The target was the hemerythrin-like domain-containing protein from Azospirillum thermophilum.

Target sequence: MDDKCGVSELDGEHRELLTLHNDLVHALLGRASLDLERAFLDTVHHSAALHFRTEGRLIRRTAYARAGEHLADHRRFLAGVLRLRAQATDGPSLCDAALMLRCWLVEHFQEDRDLLDWLRRQARDCL

Starting nanobody, numbered sequentially along the chain: QVQLQESGGGLVQAGGSLRLSCAASGSVSSNVEMTWYRQAPGKQREWVATMTISGRILYASSVEGRFTLSRDNAKNTVYLQMNSLKPEDTAVYYCNLLQGRDQYWGQGTQVTVSS

The two are predicted to dock like this:
């Protein structure tokens, strides 16, 4: 796959994060065991870290003007998931974690609109 | 209105293998979460492995690398391949199906691992 500007790759990773969040919420509706829900949070942390590596690579390659701000948001997101994981000890705290994670994903996707628009302009330049 | 039928349990020597099956019948939707739990006598039920509604597979740390979860969508059946069995794996294994808020449980199948 020759996606020189990285937009297709990021769109795919966003879809994967969305499906993972949906899986977590579905398990909560069924009152899944604490261990299973904590495994979901571990998987969210791992998948987000990989996704942020992809964004970081593209940010550096294209000299994205808002790089510092965007990378700081990545660090806050990952630290936040670790805190949610540590606090997830019962049903109410798991519900709080799922809600907070949803809010943070929405915020990240909103921040990414500018990055994706930037990368799309790079794709046109690649033609 | 969903029924789960487990099979494949039995007695096995340590280091051996077993394959459990959980067949779902009835009003099974196309997107369900299927989970194996186990319970040894006098212990709390323990989560083993889950196939999520998107098809992601998650394992408890105690079984990762030894157990493999798979699914035959045409038959609404999940399989738990259990390799390198240890006496600590001895338990009744239960299948659970979640669709929406509705949970269904199988009757359980006994797995006994002798040293």
């Amino acid at each position: 796959m020759d996606d020189k500007c990285g937009v297709s790759e990021l769109d795919g990773e966003h879809r994967e994060l969305l499906t993972l969040h949906n899986d977590l919420v579905h398990a909560l509706l069924g009152r899944a065991s604490l261990d299973l829900e904590r495994a979901f949070l571990d998987t969210v942390h791992h998948s987000a870290a990989l996704h942020f590596r992809t964004e970081g690579r593209l940010i550096r390659r294209t000299a994205y003007a808002r790089a510092g701000e965007h990378l700081a948001d990545h660090r806050r997101f990952l630290a936040g998931v670790l805190r949610l994981r540590a606090q997830a000890t019962d049903g109410p705290s798991l519900c709080d974690a799922a809600l907070m994670l949803r809010c943070w994903l929405v915020e990240h996707f909103q921040e990414d609109r500018d990055l994706l628009d930037w990368l799309r302009r790079q794709a046109r330049d690649c033609l | 209105q969903v029924q789960l039928q487990e099979s494949g349990g039995g007695l096995v020597q340590a280091g051996g293998s077993l394959r459990l099956s959980c067949a779902a019948s009835g009003s099974v939707s196309s997107n369900v979460e299927m989970t194996w739990y186990r319970q040894a006598p006098g212990k709390q039920r323990e989560w083993v492995a889950t196939m999520t509604i998107s098809g992601r597979i998650l394992y408890a740390s105690s079984v990762e690398g030894r157990f493999t979860l798979s699914r035959d969508n045409a038959k609404n059946t999940v399989y738990l391949q259990m390799n390198s069995l240890k006496p600590e794996d001895t338990a009744v294994y239960y299948c659970n199906l979640l669709q929406g808020r509705d949970q269904y449980w199988g009757q359980g199948t006994q797995v006994t691992v002798s040293s």

All structures and outcomes here were computed rather than measured, with each effect judged by comparing predicted interfaces.

## Variant 1: S54G + L58H

In the binder's CDR2, S54 hydrogen-bonded to target D23 through both backbone and side chain, while L58 rested against target F40. Predicted binding with S54G + L58H worsened sharply.

The variant had no reliable pose, so its contacts could not be read. Glycine removed a hydroxyl suited to aspartate, and histidine made a hydrophobic contact more polar, so either could have been responsible. The starting nanobody remained the working design.

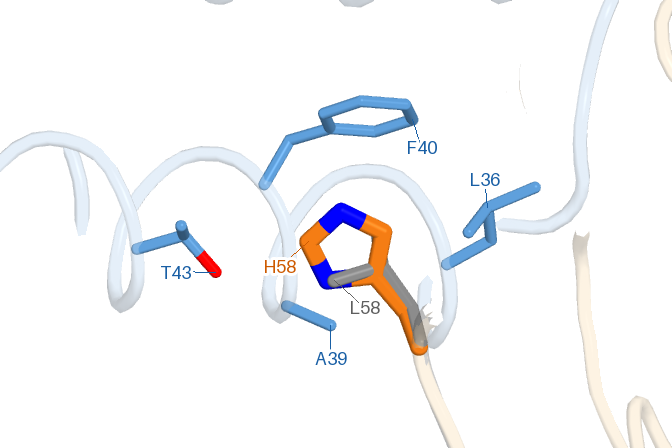
L58H overlaid on the earlier pose, with the old side chain in gray, the new one in orange, and target L36, A39, F40 and T43 in blue. These views use one predicted model apiece and draw its polar contacts as dashes; the description keeps to bonds found in a majority of the models.

## Variant 2: L98F + G100R

In CDR3, binder L98 lay against target H26 and G30, and binder G100 grazed that histidine. When modeled, L98F + G100R appeared to impair binding severely.

No convincing complex emerged. Both substitutions added bulk, which may have been hard to fit where the loop approached the end of a target helix.

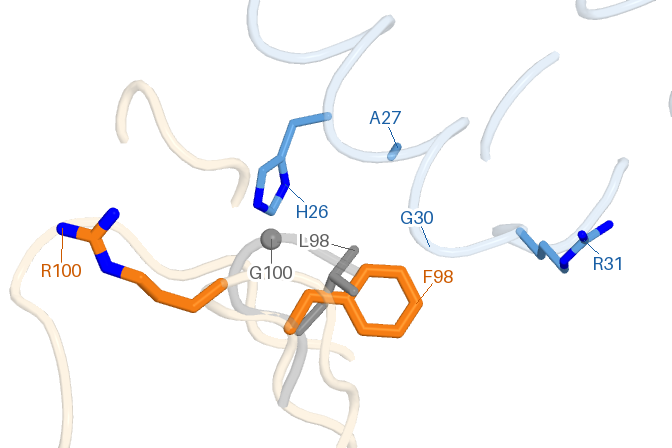
L98F + G100R placed on the earlier pose beside target H26, A27, G30 and R31.

## Variant 3: S54E + G100L

This pair replaced binder S54, a hydrogen-bond partner of target D23, and binder G100, which skimmed target H26. With S54E + G100L, computed binding went down steeply.

The binder could not be placed with confidence. A glutamate facing an aspartate would be expected to repel it, although the leucine may also have contributed.

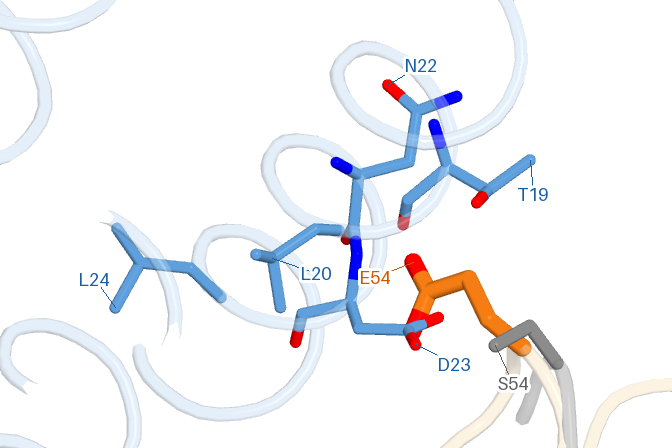
S54E superimposed on the earlier pose near target T19, L20 and D23.

## Variant 4: E33N + Q103I

Binder E33, in CDR1, lightly touched target H26, A27 and L36, while binder Q103, in CDR3, hydrogen-bonded to the backbone of target G30. E33N + Q103I gave a much weaker predicted binder than the working design.

Its pose was uncertain. An isoleucine side chain cannot form hydrogen bonds, which offered a plausible cause, but its effect could not be separated from that of E33N.

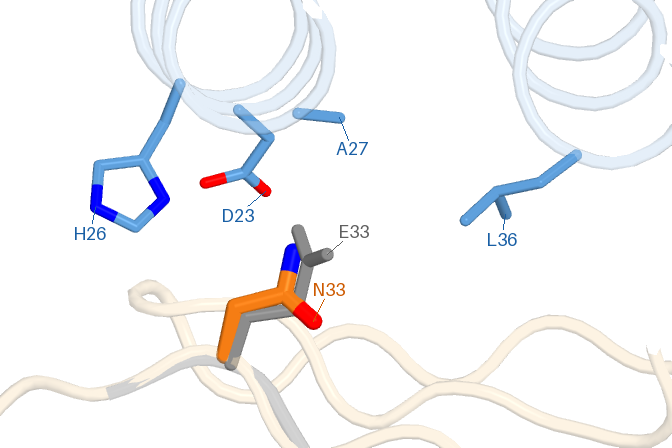
E33N with target D23, H26, A27 and L36.

## Variant 5: I53L + S54A

Binder I53 leaned on target H26, next to the bonds between binder S54 and target D23. Modeled binding with I53L + S54A worsened greatly.

No dependable pose was found. Even conservative substitutions can matter: alanine lacks serine's hydroxyl, and leucine branches at a different carbon from isoleucine, so bonding or fit may have suffered.

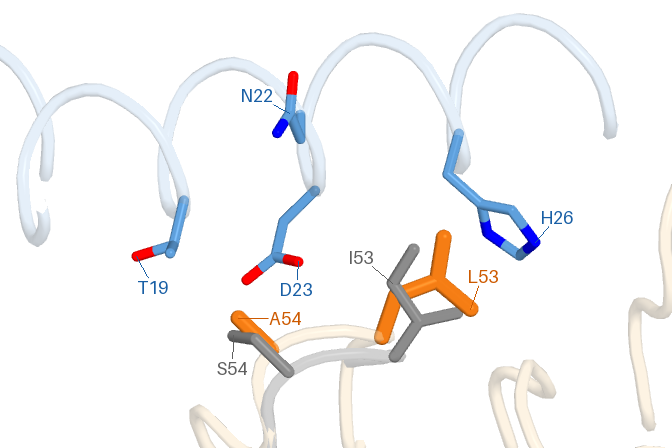
I53L + S54A laid over the earlier pose with target T19, N22, D23 and H26.

## Variant 6: L58Y + L98N

Two binder leucines changed, L58 against target F40 and L98 against target H26 and G30. In the model, L58Y + L98N appeared to weaken binding considerably.

The contacts remained unresolved. Tyrosine is larger than leucine and asparagine much more polar, so either nonpolar contact could have been disrupted.

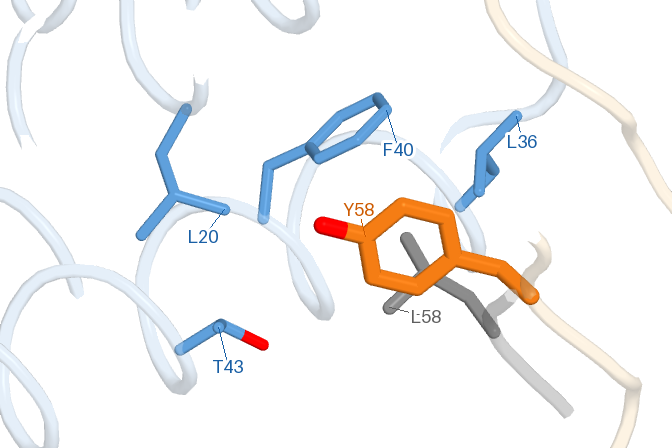
L58Y beside target L20, L36, F40 and T43.

## Variant 7: I53S + G100L

Binder I53 packed against target H26, which binder G100 only brushed. Making I53S + G100L sent predicted binding down.

Again there was no trustworthy pose, and serine may have offered the histidine too little surface. The loss was smaller than with S54E + G100L, suggesting that, alongside the same leucine, I53S was less disruptive than S54E.

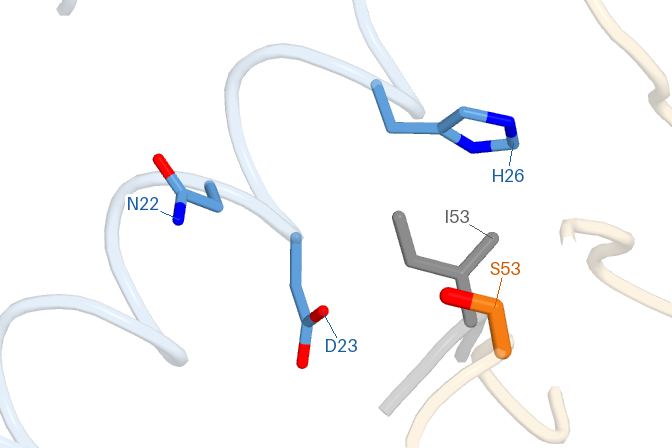
I53S mapped onto the earlier pose near target N22, D23 and H26.

## Variant 8: S54N + G100E

The binder residues replaced were S54, bonded to target D23, and G100, just within reach of target H26. The nanobody with S54N + G100E was predicted to bind far more weakly than the working design.

No clear binding geometry emerged. Asparagine can donate hydrogen bonds but reaches farther than serine, so polarity alone may not have sufficed. The glutamate's share was unknown.

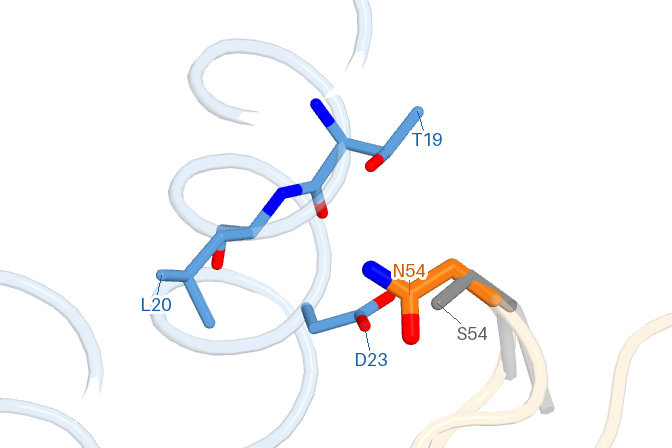
S54N set on the earlier pose with target T19, L20 and D23.

## Variant 9: T52K + I53H

Binder T52 hydrogen-bonded to target D23 and nestled against both it and target F40, while binder I53 contacted target H26. Computed binding with T52K + I53H deteriorated badly.

The complex was poorly defined. Lysine might seem a natural partner for aspartate, but it may have been too long for this space, and histidine changed the neighboring shape as well.

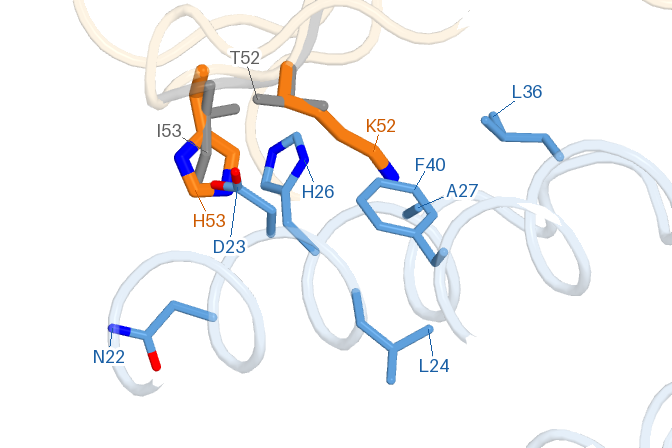
T52K + I53H overlaid on the earlier pose among target D23, H26, A27, L36 and F40.

## Variant 10: E33M + R56I

Binder E33 made glancing contacts with target H26, A27 and L36. Binder R56, in CDR2, hydrogen-bonded to the backbone of target E16 and lay against target L20. When modeled, E33M + R56I appeared to enhance binding greatly, and it became the working design.

M33 now packed against target A27, and I56 kept the contact with target L20 without the hydrogen bond. Elsewhere, binder Q103 gained a bond to the backbone of target R31, binder S54 lost its backbone bond to target D23, and binder L98 stopped packing against target H26. Uncharged side chains probably suited these nonpolar neighbors better, though neither substitution could be credited alone.

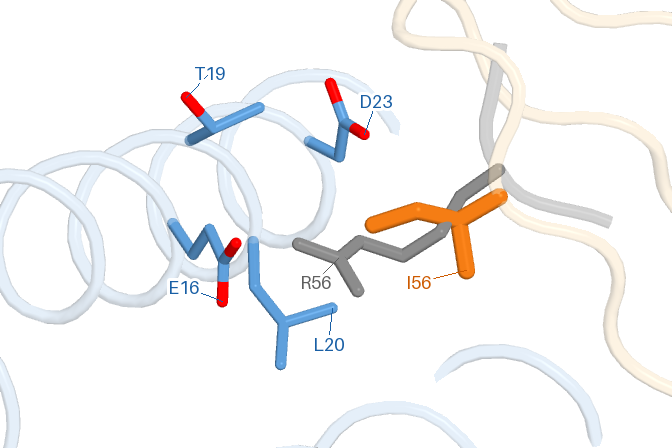
R56I with target E16, T19, L20 and D23.

## Variant 11: S54T + L58P

In the new working design, S54 retained its side-chain bond to target D23, and binder L58 sat against target L36, F40 and T43. With S54T + L58P, predicted binding fell a long way.

No pose was reliable. Proline could have distorted the binder's strand, while threonine kept a hydroxyl but added a methyl group that might have crowded it.

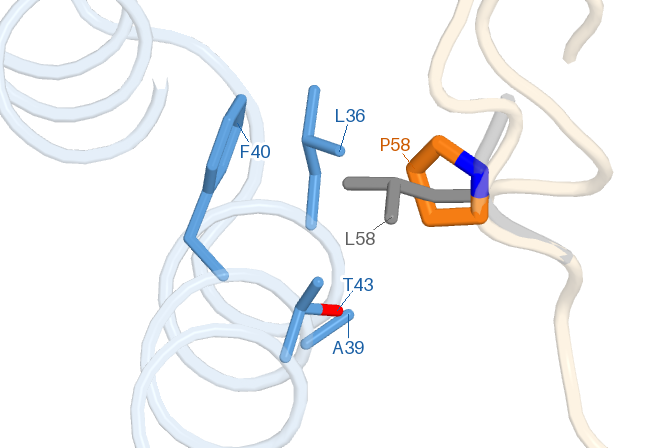
L58P placed on the earlier pose beside target L36, A39, F40 and T43.

## Variant 12: T52Y + G100Q

Binder T52 still bonded to target D23 and touched target F40, while binder G100 now grazed target G30. T52Y + G100Q produced a far weaker computed binder than the working design.

Its placement was uncertain. As with lysine, excess size at position 52 was a reasonable suspect, although G100Q could not be cleared.

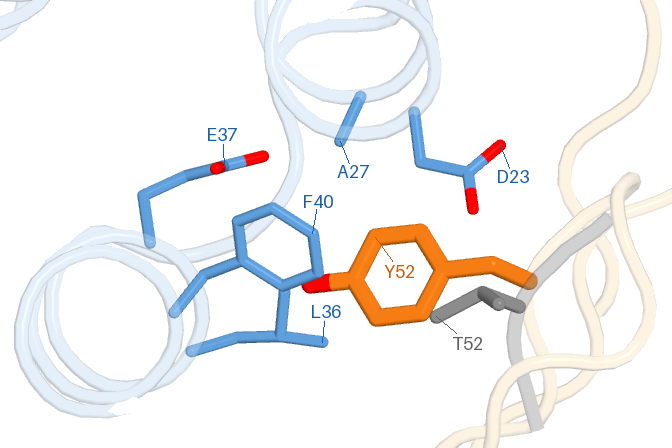
T52Y among target D23, A27, L36, E37 and F40.

## Variant 13: M33Q + G100D

Binder M33 rested on target A27, and binder G100 had only a faint contact with target G30. Predicted binding with M33Q + G100D improved, and both substitutions joined R56I in the working design.

Q33 merely brushed target A27, A32 and L36, and binder D100 made no consistent contact with the target. These contacts did not explain the gain.

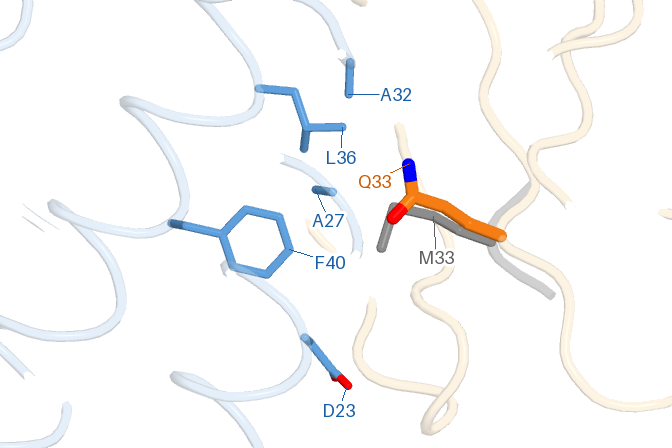
M33Q with target D23, A27, A32, L36 and F40.

## Variant 14: T35W + Q103W

Binder T35, in CDR1, skimmed target L36, while binder Q103 hydrogen-bonded to the backbone of target G30 and R31. The modeled T35W + Q103W variant appeared to impair binding heavily.

No credible pose emerged. Either large indole ring might have obstructed the approach, and tryptophan was unlikely to reproduce glutamine's bonds.

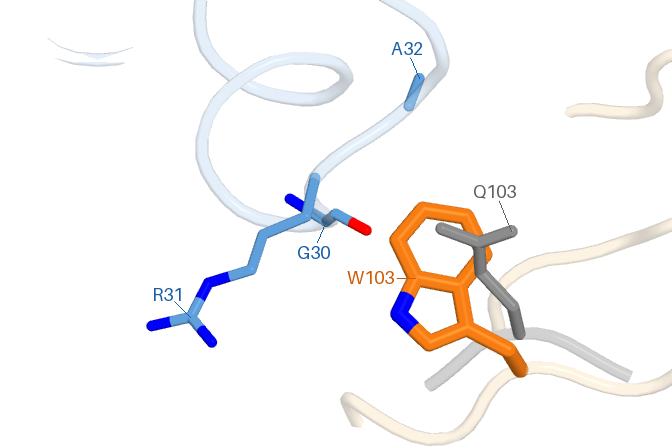
Q103W superimposed on the earlier pose near target G30, R31 and A32.

## Variant 15: T50I + R101E

Binder T50, in CDR2, packed against target L36, and binder R101, in CDR3, against target L29. Introducing T50I + R101E lowered predicted binding.

I50 reached target F40 as well as L36, and binder E101 still lay against target L29, so the contacts gave no clear reason for the loss. Removing a hydroxyl or placing another negative charge beside binder D100 might have outweighed the added packing.

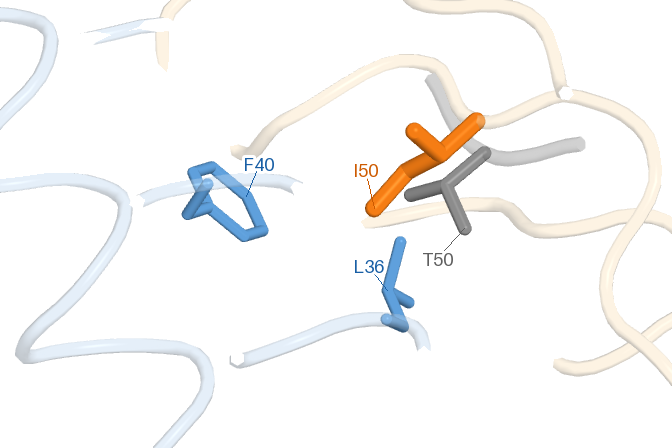
T50I beside target L36 and F40.

## Variant 16: T35R + T52F

Binder T35 lightly contacted target L36, and binder T52 fitted against target D23 and F40, bonding to the aspartate. The nanobody with T35R + T52F was predicted to be a much weaker binder than the working design.

Its contacts could not be established. Phenylalanine removed the hydroxyl and added bulk, while arginine brought a long, charged side chain toward a leucine. Either could have been costly.

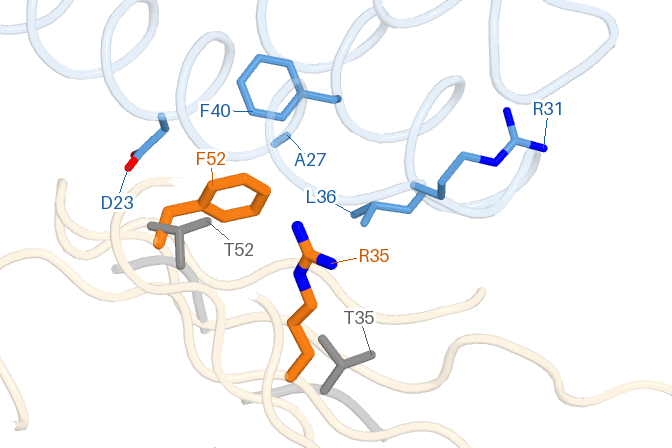
T35R + T52F with target D23, A27, R31, L36 and F40.

## Variant 17: T52S + I53P

Binder T52 bonded to target D23 and touched target F40, while binder I53 lay against target D23 and H26. Computed binding with T52S + I53P improved, and the pair was carried into the working design.

S52 and P53 preserved those contacts, and binder S54 regained its backbone hydrogen bond to target D23. Serine kept the hydroxyl in a smaller side chain and proline restricts backbone motion, so together they may have settled CDR2 into a better shape around the aspartate.

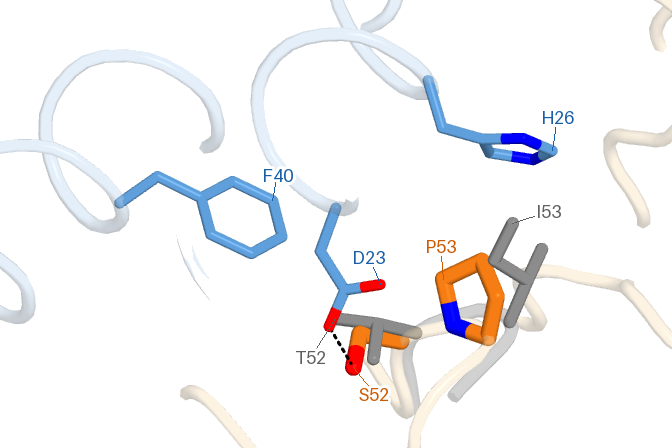
T52S + I53P beside target D23, H26 and F40.

## Variant 18: L58T + R101A

Binder L58 packed against target A39, F40 and T43, and binder R101 against target L29. With L58T + R101A, modeled binding dropped sharply.

T58 only grazed target L36 and T43, and binder A101 scarcely reached target L29 and G30. Both side chains were shorter, so lost packing at one or both sites was the likely cause.

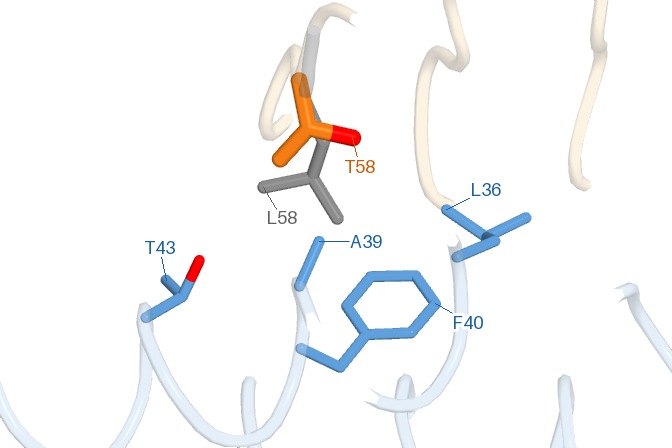
L58T with target L36, A39, F40 and T43.

## The resulting design

Variant 17 was the best overall, with a confidently modeled interface and far better predicted binding than the starting nanobody. It carried E33Q + T52S + I53P + R56I + G100D.

Final sequence: QVQLQESGGGLVQAGGSLRLSCAASGSVSSNVQMTWYRQAPGKQREWVATMSPSGIILYASSVEGRFTLSRDNAKNTVYLQMNSLKPEDTAVYYCNLLQDRDQYWGQGTQVTVSS

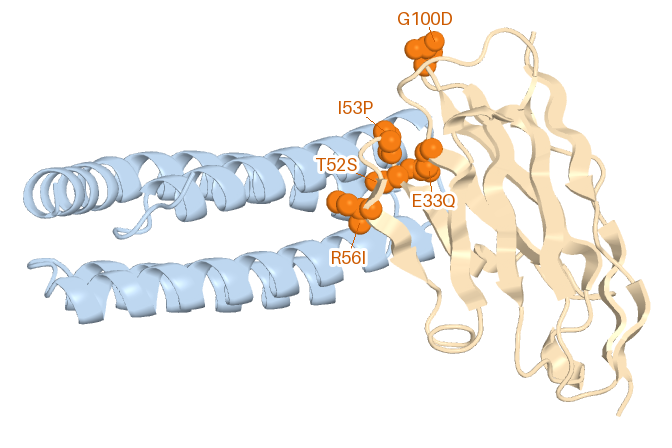
The whole final complex, with the target in pale blue, the binder in pale orange and side chains that differ from the start as orange spheres.

## What the predictions favored

Because substitutions came in pairs, preferences at single positions remained inferences. Around target D23, the predictions favored small hydroxyl residues in CDR2: serine or threonine at 52 and serine at 54, ideally as S52, P53 and S54 together. Every variant that enlarged position 52 or replaced S54 fared much worse.

Nonpolar packing surrounded this polar center. Binder I56 met target L20, and binder L58 covered target A39, F40 and T43. Binder T50 rested on target L36, while the untested framework residues contributed too, Y37 against target S33 and W47 against target D35, L36 and A39.

In CDR3, the predictions favored leucine at 98 against target H26 and G30, arginine at 101 along target L29, and glutamine at 103 to bond with the backbone of target G30 and R31. Uncharged glutamine at binder position 33 and aspartate at 100 did well together despite little contact.

The predictions argued against bulky residues at binder positions 35 and 52, against replacing the leucines at 58 and 98, and against giving up the side chains that hydrogen-bonded to target D23 or to the backbone of target G30 and R31.